A minibinder against a CHAD domain-containing protein

The starting design is a 63-residue, three-helix minibinder that lays its first two helices across a mostly helical surface of a CHAD domain-containing protein from a Vulcanimicrobiota bacterium. All structures and binding changes described here are computed, and none has been checked by experiment.

Target sequence: MKPQVVELRGVTTARELARRVIGTRAQEVGRLAAAFEGREKAQLHDFRIACKRLRYALERFSALEPSLEAASQQFALLQDALGEAHDRDVLLTILPPAMGETQRRLQLEREVCVIAAAAMWEALKEPAQRLLSHHF

Starting binder sequence: DFIRILKFLIKAFKKVDNPELKEELKKVAEAFMELFEEGGGDPEDEEEFIELVEEFKEFLEEE

Backbone model:
């Protein structure tokens, strides 16, 4: 998945640069959150990549505003939950059918991770909207 | 770490008002308890996981 291009024309300050980058990354995360409707591994993977990019942008600019570090930590936990789901999706593709109990356990753990990520995203919608609207 | 994610999920669900997500987690939690009663998983992780699932079931019954 290619990252959304950040428009930098007219930027003259570090704080303005941070707003452009973080706003673009937050918009991309918001657009890809539809992944929770179908919860397919490809869509969740793209959403996790977008969350990773937003987290790195928040970390990169956190010296400008302490609230960016707190937001980064919240998105890191969301990224971790999706990573745990991804790891289980990978294992489920390589385990033999004879390991049915292990497959059942992995499927249940995967669903917990996806549900946890959805709950974290529900809590993050308002902070993400503030980032999108450049209120920092 | 799956146990850390489950701990956060329980804490988050106490604050998030989304009945569809709560019902989904209830179904998964019941399936996990049944699996652990069958003797699946690491004993150390199993004990901590069972305690977390029981805490979550009690939370759901308060709804």
């Amino acid at each position: 998945m290619k990252p959304q291009v950040v428009e930098l024309r007219g930027v003259t300050t570090a704080r303005e640069l941070a707003r452009r980058v973080i706003g673009t990354r937050a918009q991309e995360v918001g657009r890809l959150a539809a992944a929770f409707e179908g919860r397919e591994k490809a869509q969740l993977h793209d959403f996790r990549i977008a969350c990773k990019r937003l987290r790195y942008a928040l970390e990169r600019f956190s010296a400008l505003e302490p609230s960016l570090e707190a937001a980064s930590q919240q998105f890191a936990l969301l990224q971790d939950a999706l990573g745990e789901a991804h790891d289980r999706d990978v294992l489920l593709t390589i385990l033999p059918p004879a390991m049915g109990e292990t497959q059942r356990r992995l499927q249940l753990e995967r669903e917990v991770c996806v549900i946890a990520a959805a709950a974290m995203w529900e809590a993050l919608k308002e902070p993400a909207q503030r980032l999108l609207s450049h209120h920092f | 770490d799956f146990i850390r994610i489950l701990k956060f999920l329980i804490k988050a669900f106490k604050k998030v008002d989304n009945p569809e997500l709560k019902e989904e987690l209830k179904k998964v939690a019941e399936a996990f308890m049944e699996l652990f009663e069958e003797g699946g998983g690491d004993p150390e992780d199993e004990e901590e996981f069972i305690e977390l699932v029981e805490e979550f079931k009690e939370f759901l019954e308060e709804e």

On the binder's first helix, Phe2, Ile5, Phe8, Leu9 and Phe13 cover a patch that includes target Leu77, Ala81, Val112, Ile115, Ala116 and Ala119. The second helix runs from binder Leu21, against target Ala118 and Ala119, to binder Leu35, against target Arg105. Binder Arg4, Glu24 and Glu38 form salt bridges with target Asp80, Arg39 and Arg104, respectively, and binder Asn18 hydrogen-bonds to target Glu122 from the loop between these helices.

The F13Y mutant is predicted to bind more weakly than the starting design and is not kept. Binder Phe13 rests on target Ile115 and Ala119, and with tyrosine there the binder cannot be placed reliably. A plausible reason is that these nonpolar side chains offer the added hydroxyl no hydrogen-bond partner.

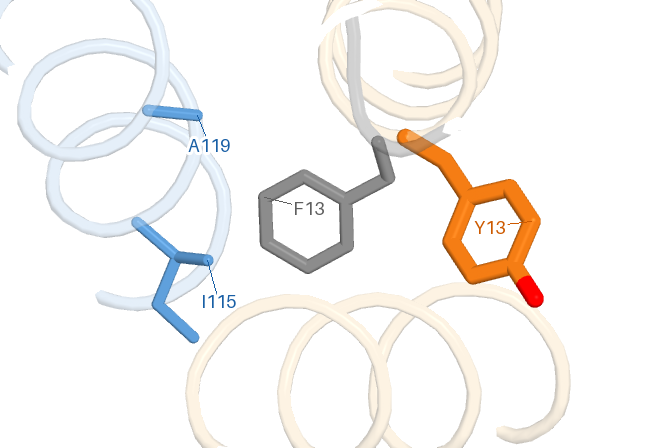
F13Y is shown near target Ile115 and Ala119, with the old side chain gray, the new one orange and target residues blue. These views use one predicted model apiece and draw its polar contacts as dashes; only those that persist from model to model count as bonds in the text.

L35K leaves predicted binding about the same, so the starting design stands. The binder adopts a different pose, in which Lys35 trades the leucine's contact with target Arg105 for target Leu108, Val112 and a salt bridge to Glu111. The new charge pair comes with a rearranged interface and no net gain.

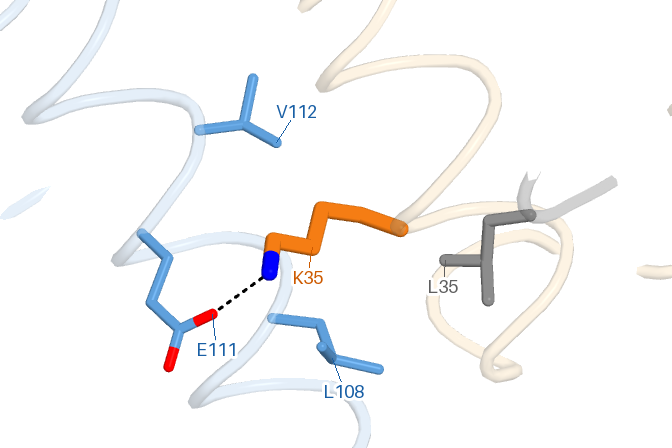
L35K is shown with target Leu108, Glu111 and Val112, the old binder laid onto the new pose.

Together, L6M and L25F are computed to be probably unfavorable, and the pair is dropped. Binder Leu6 and Leu25 only graze target Val112 and Ile115, respectively. The mutant has no dependable pose, so contacts do not explain the result.

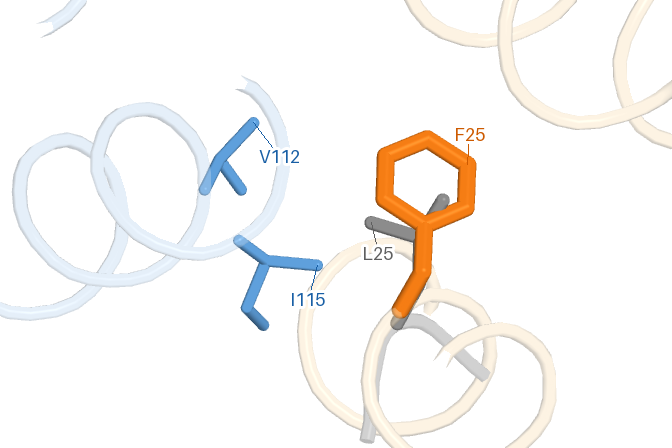
L25F is shown beside target Val112 and Ile115.

A mutant with L9F and E24Y is predicted to bind far more weakly than the starting design. Binder Leu9 sits on target Ala116, while binder Glu24 pairs with target Arg39 and leans on Ile115. The mutant's placement is uncertain. A ring at position 9 may crowd the interface, and tyrosine cannot keep the salt bridge, but their effects cannot be separated.

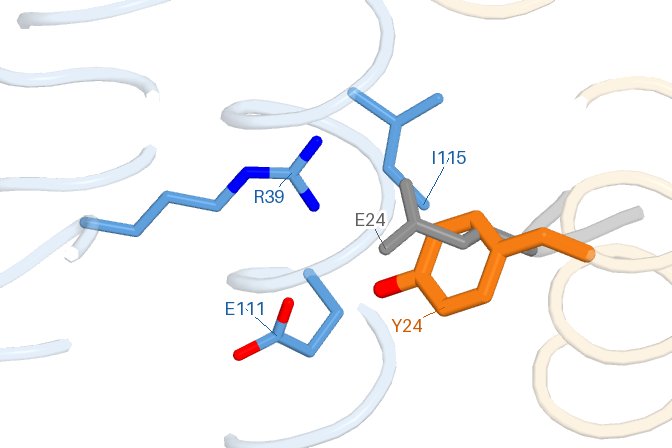
E24Y is shown with target Arg39, Glu111 and Ile115, the mutant laid onto the earlier pose.

E24K is computed to be unfavorable and is set aside. It puts a positive charge where the binder's glutamate pairs with target Arg39, and no convincing complex emerges. Both replacements at position 24 remove the acid, which suggests that this salt bridge is worth preserving.

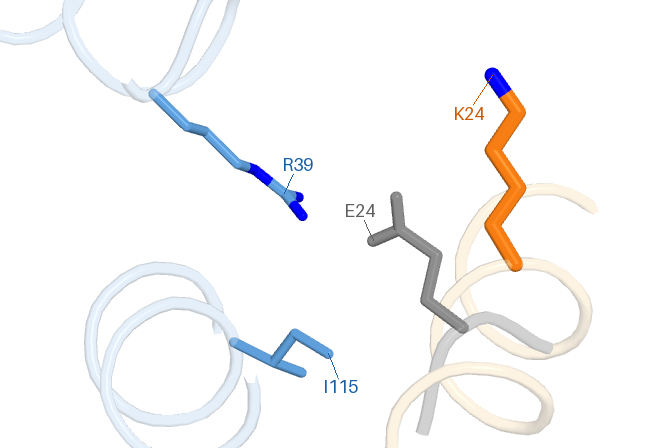
E24K is shown with target Arg39 and Ile115, the mutant laid onto the earlier pose.

With F8L and F13Y, the design is predicted to bind much more weakly. Binder Phe8 normally meets target Leu77, and binder Phe13 meets target Ile115 and Ala119, but the mutant finds no well-defined position. The loss exceeds that of F13Y alone, hinting that Leu8 adds a cost in this combination.

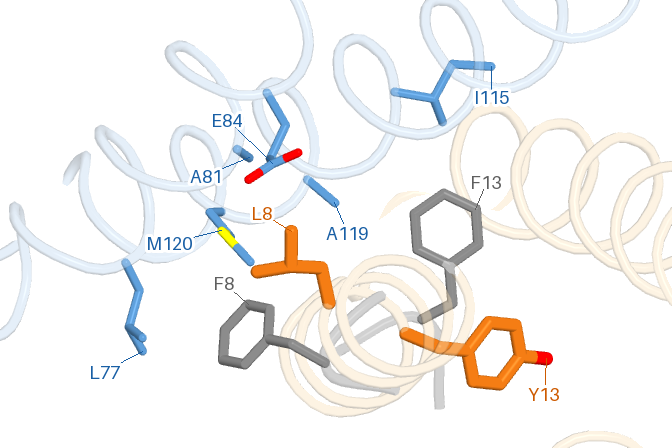
F8L and F13Y are shown among target Leu77, Ala81, Glu84, Ile115, Ala119 and Met120.

The F8H mutant is predicted to bind far more tightly and becomes the best design so far. Binder His8 keeps the contact with target Leu77 using a smaller, more polar ring. Elsewhere, binder Leu21 gains target Ile115, and binder Glu38 no longer lies near the like charge of target Glu101. The site may prefer a flat side chain that tolerates water, although these small shifts do not fully explain so large a gain. His8 is carried forward.

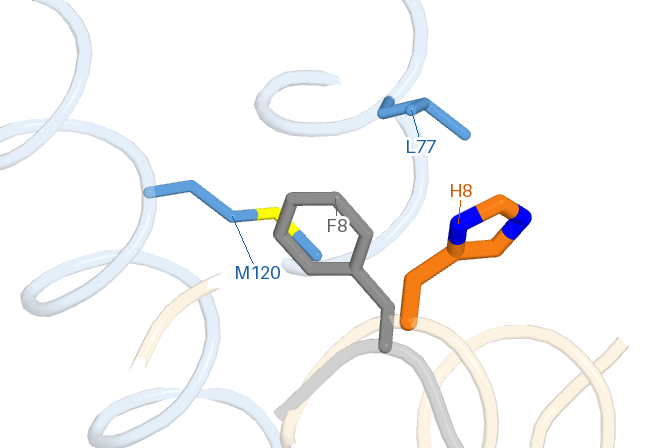
F8H is shown with target Leu77 and Met120.

Adding I5L and D17K to the F8H design is computed to be strongly unfavorable. Binder Ile5 lies against target Asp80 and Ala81, whereas leucine meets target Glu84. Binder His8, Ala12 and Leu21 also lose target Leu77, Ala119 and Ile115, respectively. Altered branching could unseat the first helix, but the charge reversal at loop position 17 could matter too, even without a lasting target contact.

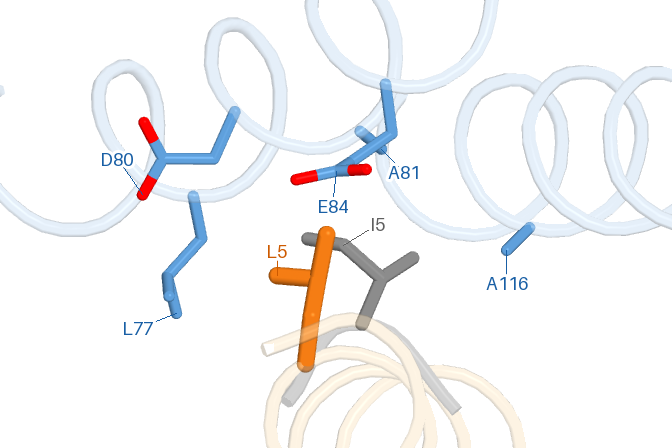
I5L is shown among target Leu77, Asp80, Ala81, Glu84 and Ala116.

The mutant carrying R4K and N18D is predicted to bind far more weakly than the best design so far. Binder Lys4 keeps arginine's charge but loses its salt bridge to target Asp80. The pose changes, and binder Asp18 hydrogen-bonds to target Gln74 instead of Glu122. Lysine's shorter reach and repulsion between the new acid and target Glu122 are both possible causes.

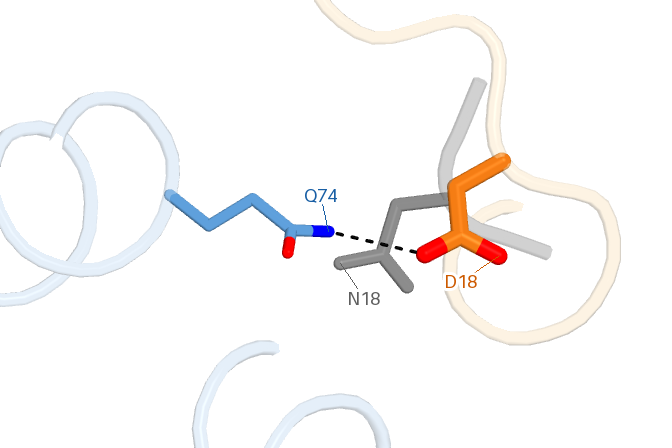
N18D is shown with target Gln74, the old binder laid onto the new pose.

L35E is computed to be highly unfavorable. In the F8H design, binder Leu35 rests against target Glu101 and Arg105. Glutamate makes a salt bridge with target Arg104 but also sits near the negative Glu101, and binder Leu21 loses target Ile115. On this patch of mixed charge, repulsion and lost packing may outweigh the new pair. Neither charge tried here improves on leucine.

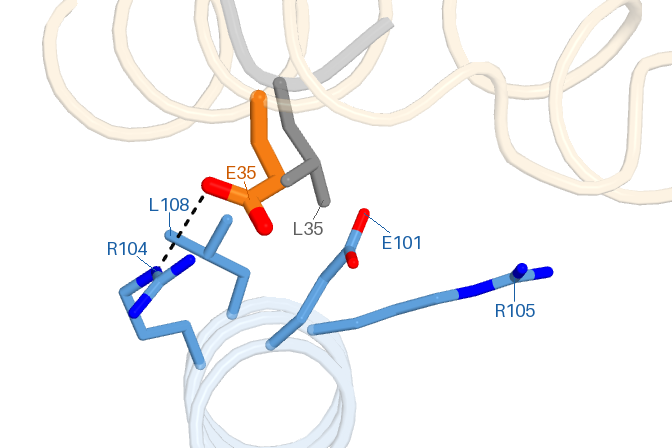
L35E is shown with target Glu101, Arg104, Arg105 and Leu108.

Combining F2A with F32L gives a mutant predicted to bind much more weakly. Binder Phe2 covers target Arg88, Glu109, Val112 and Cys113, and binder Phe32 covers target Leu108, Glu109 and Val112. Without the rings, the binder has no trustworthy placement. Shrinking both probably leaves this shared patch poorly filled, though neither mutation can be singled out.

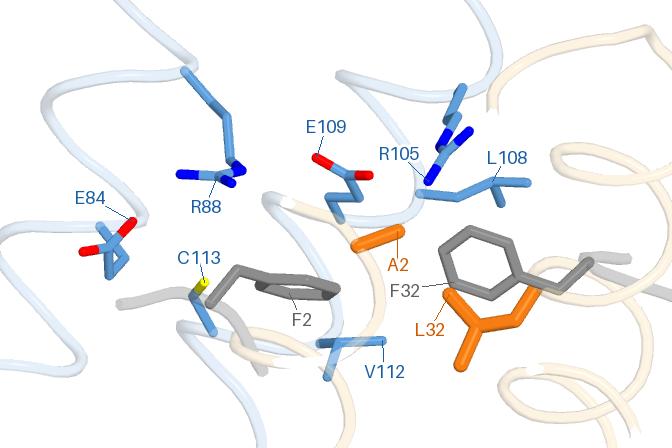
F2A and F32L are laid onto the earlier pose, near target Arg88, Leu108, Glu109, Val112 and Cys113.

The pair L21R and F32Y is computed to be very unfavorable. Binder Arg21 stays on target Ile115 and Ala119 and pairs with Glu122, but it leaves Ala118 and approaches the target's positive Arg39. Binder Tyr32 adds a hydrogen bond to target Glu109, and binder Leu25 reaches target Val112. However, binder Arg4, Ile5 and Ala12 lose target Asp80, Ala81 and Ala119, respectively. The new polar contacts seem to come at the first helix's expense.

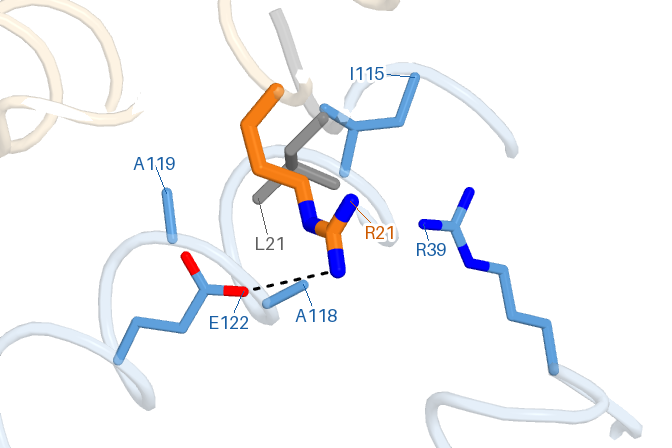
L21R is shown with target Arg39, Ile115, Ala118, Ala119 and Glu122.

With F13D and F32M, the binder is predicted to bind far more weakly, and its position becomes uncertain. Aspartate brings a charge to where binder Phe13 meets the nonpolar target Ile115 and Ala119. Methionine replaces the ring over target Leu108, Glu109 and Val112 with a flexible chain. Either could be costly.

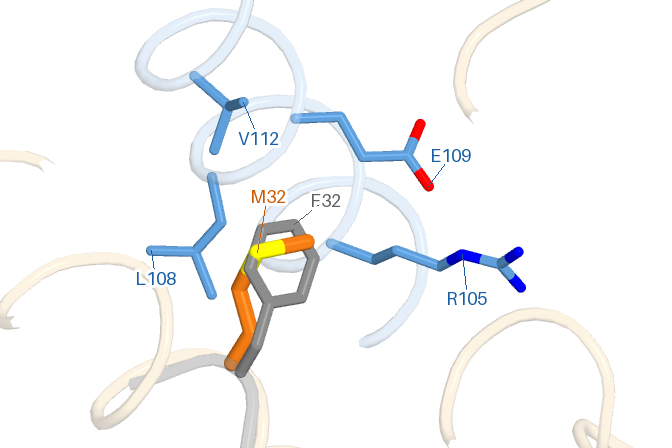
F32M is shown with target Arg105, Leu108, Glu109 and Val112.

D1H together with F49G is computed to be strongly unfavorable. Binder His1 removes a like-charge approach to target Glu84 but keeps little of the aspartate's contact there. On the third helix, Gly49 gives up the phenylalanine's packing against target Arg105, and binder Glu46 loses its salt bridge to that arginine. Binder His8 gains target Met120, but binder Asn18 loses its hydrogen bond to target Glu122 and binder Leu21 leaves target Ile115. Glycine may loosen the helical bundle, although its share is not isolated.

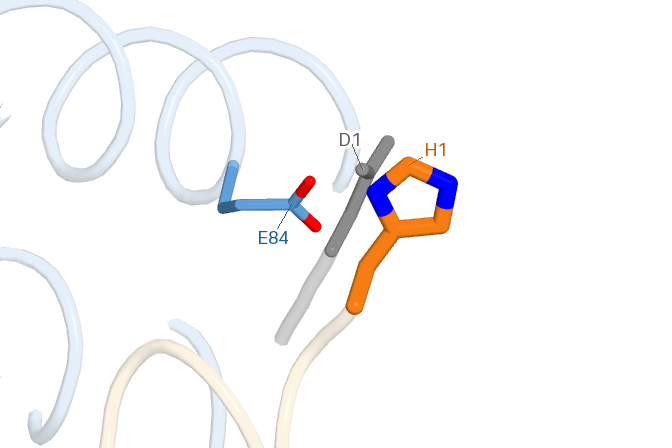
D1H is shown beside target Glu84.

A mutant with L6A and L25F is predicted to bind more tightly and, with His8 retained, becomes the best design so far. Binder Phe25 settles onto target Val112, where leucine only brushed Ile115, and position 6 remains a marginal contact. Target Cys113 passes from binder Phe2 to Ile5, while binder Ala12 and Phe13 lose target Met120 and Ile115, respectively. Since L25F with L6M is probably unfavorable in the predictions, alanine may make room for the ring. That comparison is imperfect, because the earlier mutant also lacks His8.

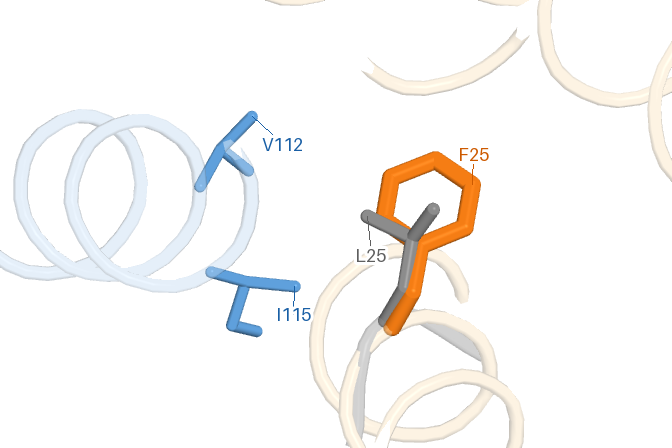
L25F is shown with target Val112 and Ile115.

Against this new design, F36M with V53A is computed to be unfavorable. Neither original binder residue holds a contact with the target, and Met36 only skims target Arg105. The interface offers little explanation, so the cost may lie in the binder's own packing.

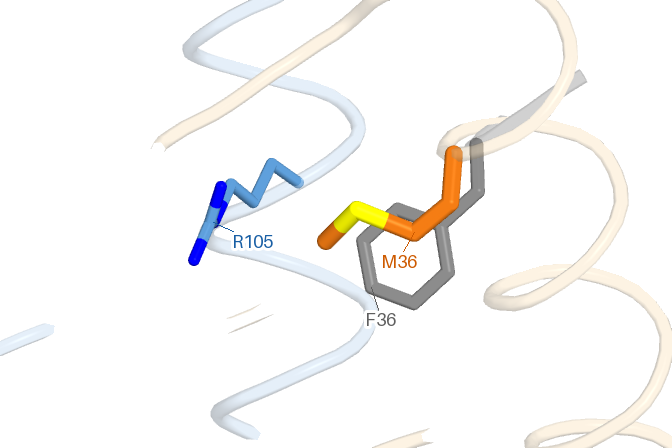
F36M is shown beside target Arg105.

The A31R mutant is predicted to bind far more weakly. Binder Ala31 sits against target Leu108, and arginine there leaves no reliable bound arrangement. A long, charged side chain probably does not fit a nonpolar spot that suits a methyl group.

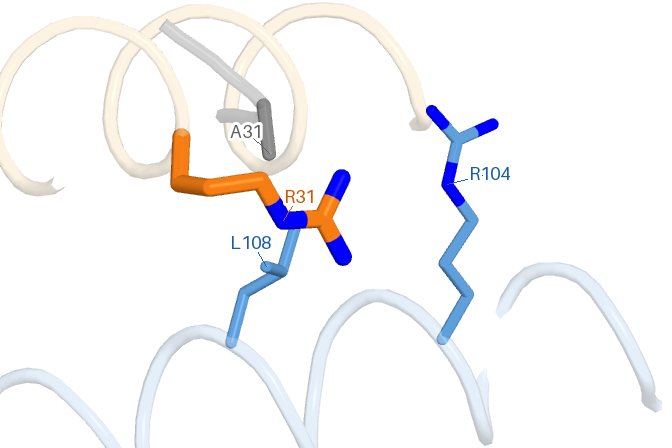
A31R is shown with target Arg104 and Leu108, the mutant laid onto the earlier pose.

D17K by itself is computed to be highly unfavorable. Binder Asp17 hardly reaches target Glu122, and lysine forms no stable contact with the target. Binder Phe13 regains target Ile115, but binder Ala12 loses target Ala119, and binder Val16 loses target Glu122 and Ala123. Aspartate may help shape the loop that positions these neighbors. The result also cautions against blaming I5L alone for the earlier pair.

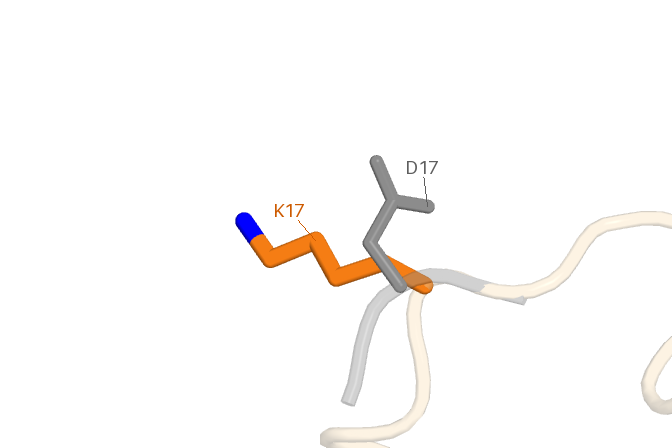
D17K is shown with no target residue close enough to be drawn.

The best design overall carries L6A, F8H and L25F. It has a confidently modelled interface and is predicted to bind far more tightly than the starting design.

Final binder sequence: DFIRIAKHLIKAFKKVDNPELKEEFKKVAEAFMELFEEGGGDPEDEEEFIELVEEFKEFLEEE

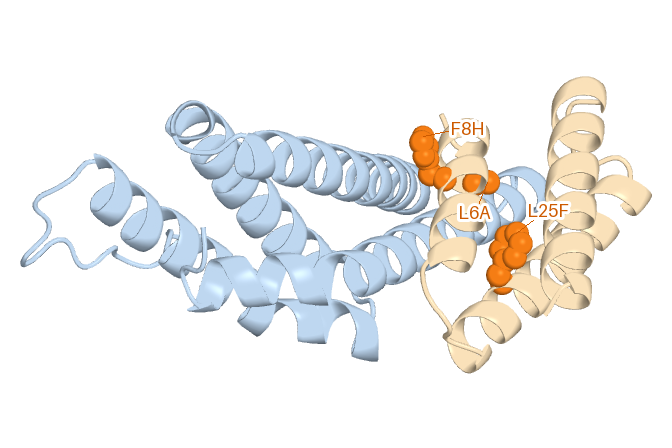
The whole final complex is shown with the target pale blue, the binder pale orange and the side chains changed by L6A, F8H and L25F as orange spheres.

The predictions favor a binder that covers the target helix from Leu108 to Ala119 with nonpolar side chains: rings at binder positions 2, 25 and 32, aliphatic residues at 5, 9 and 21, and a small one at 31. Histidine at 8, against target Leu77, is the clearest single gain, while Phe25 is favored together with Ala6. Phenylalanine at 13 and leucine at 35 are worth retaining. Around this core, the favored design pairs binder Arg4 with target Asp80, binder Asn18 with target Glu122, and binder Glu24, Glu38 and Asp45 with target Arg39, Arg104 and Arg105, respectively.

Single mutations argue against tyrosine at binder position 13, lysine at 17 or 24, arginine at 31 and glutamate at 35. Paired mutations suggest, less directly, keeping binder Phe2, Phe32 and Phe49 and leaving position 21 uncharged. Across these models, preserving the packing of both interface helices and the loop between them appears to count for more than adding a salt bridge.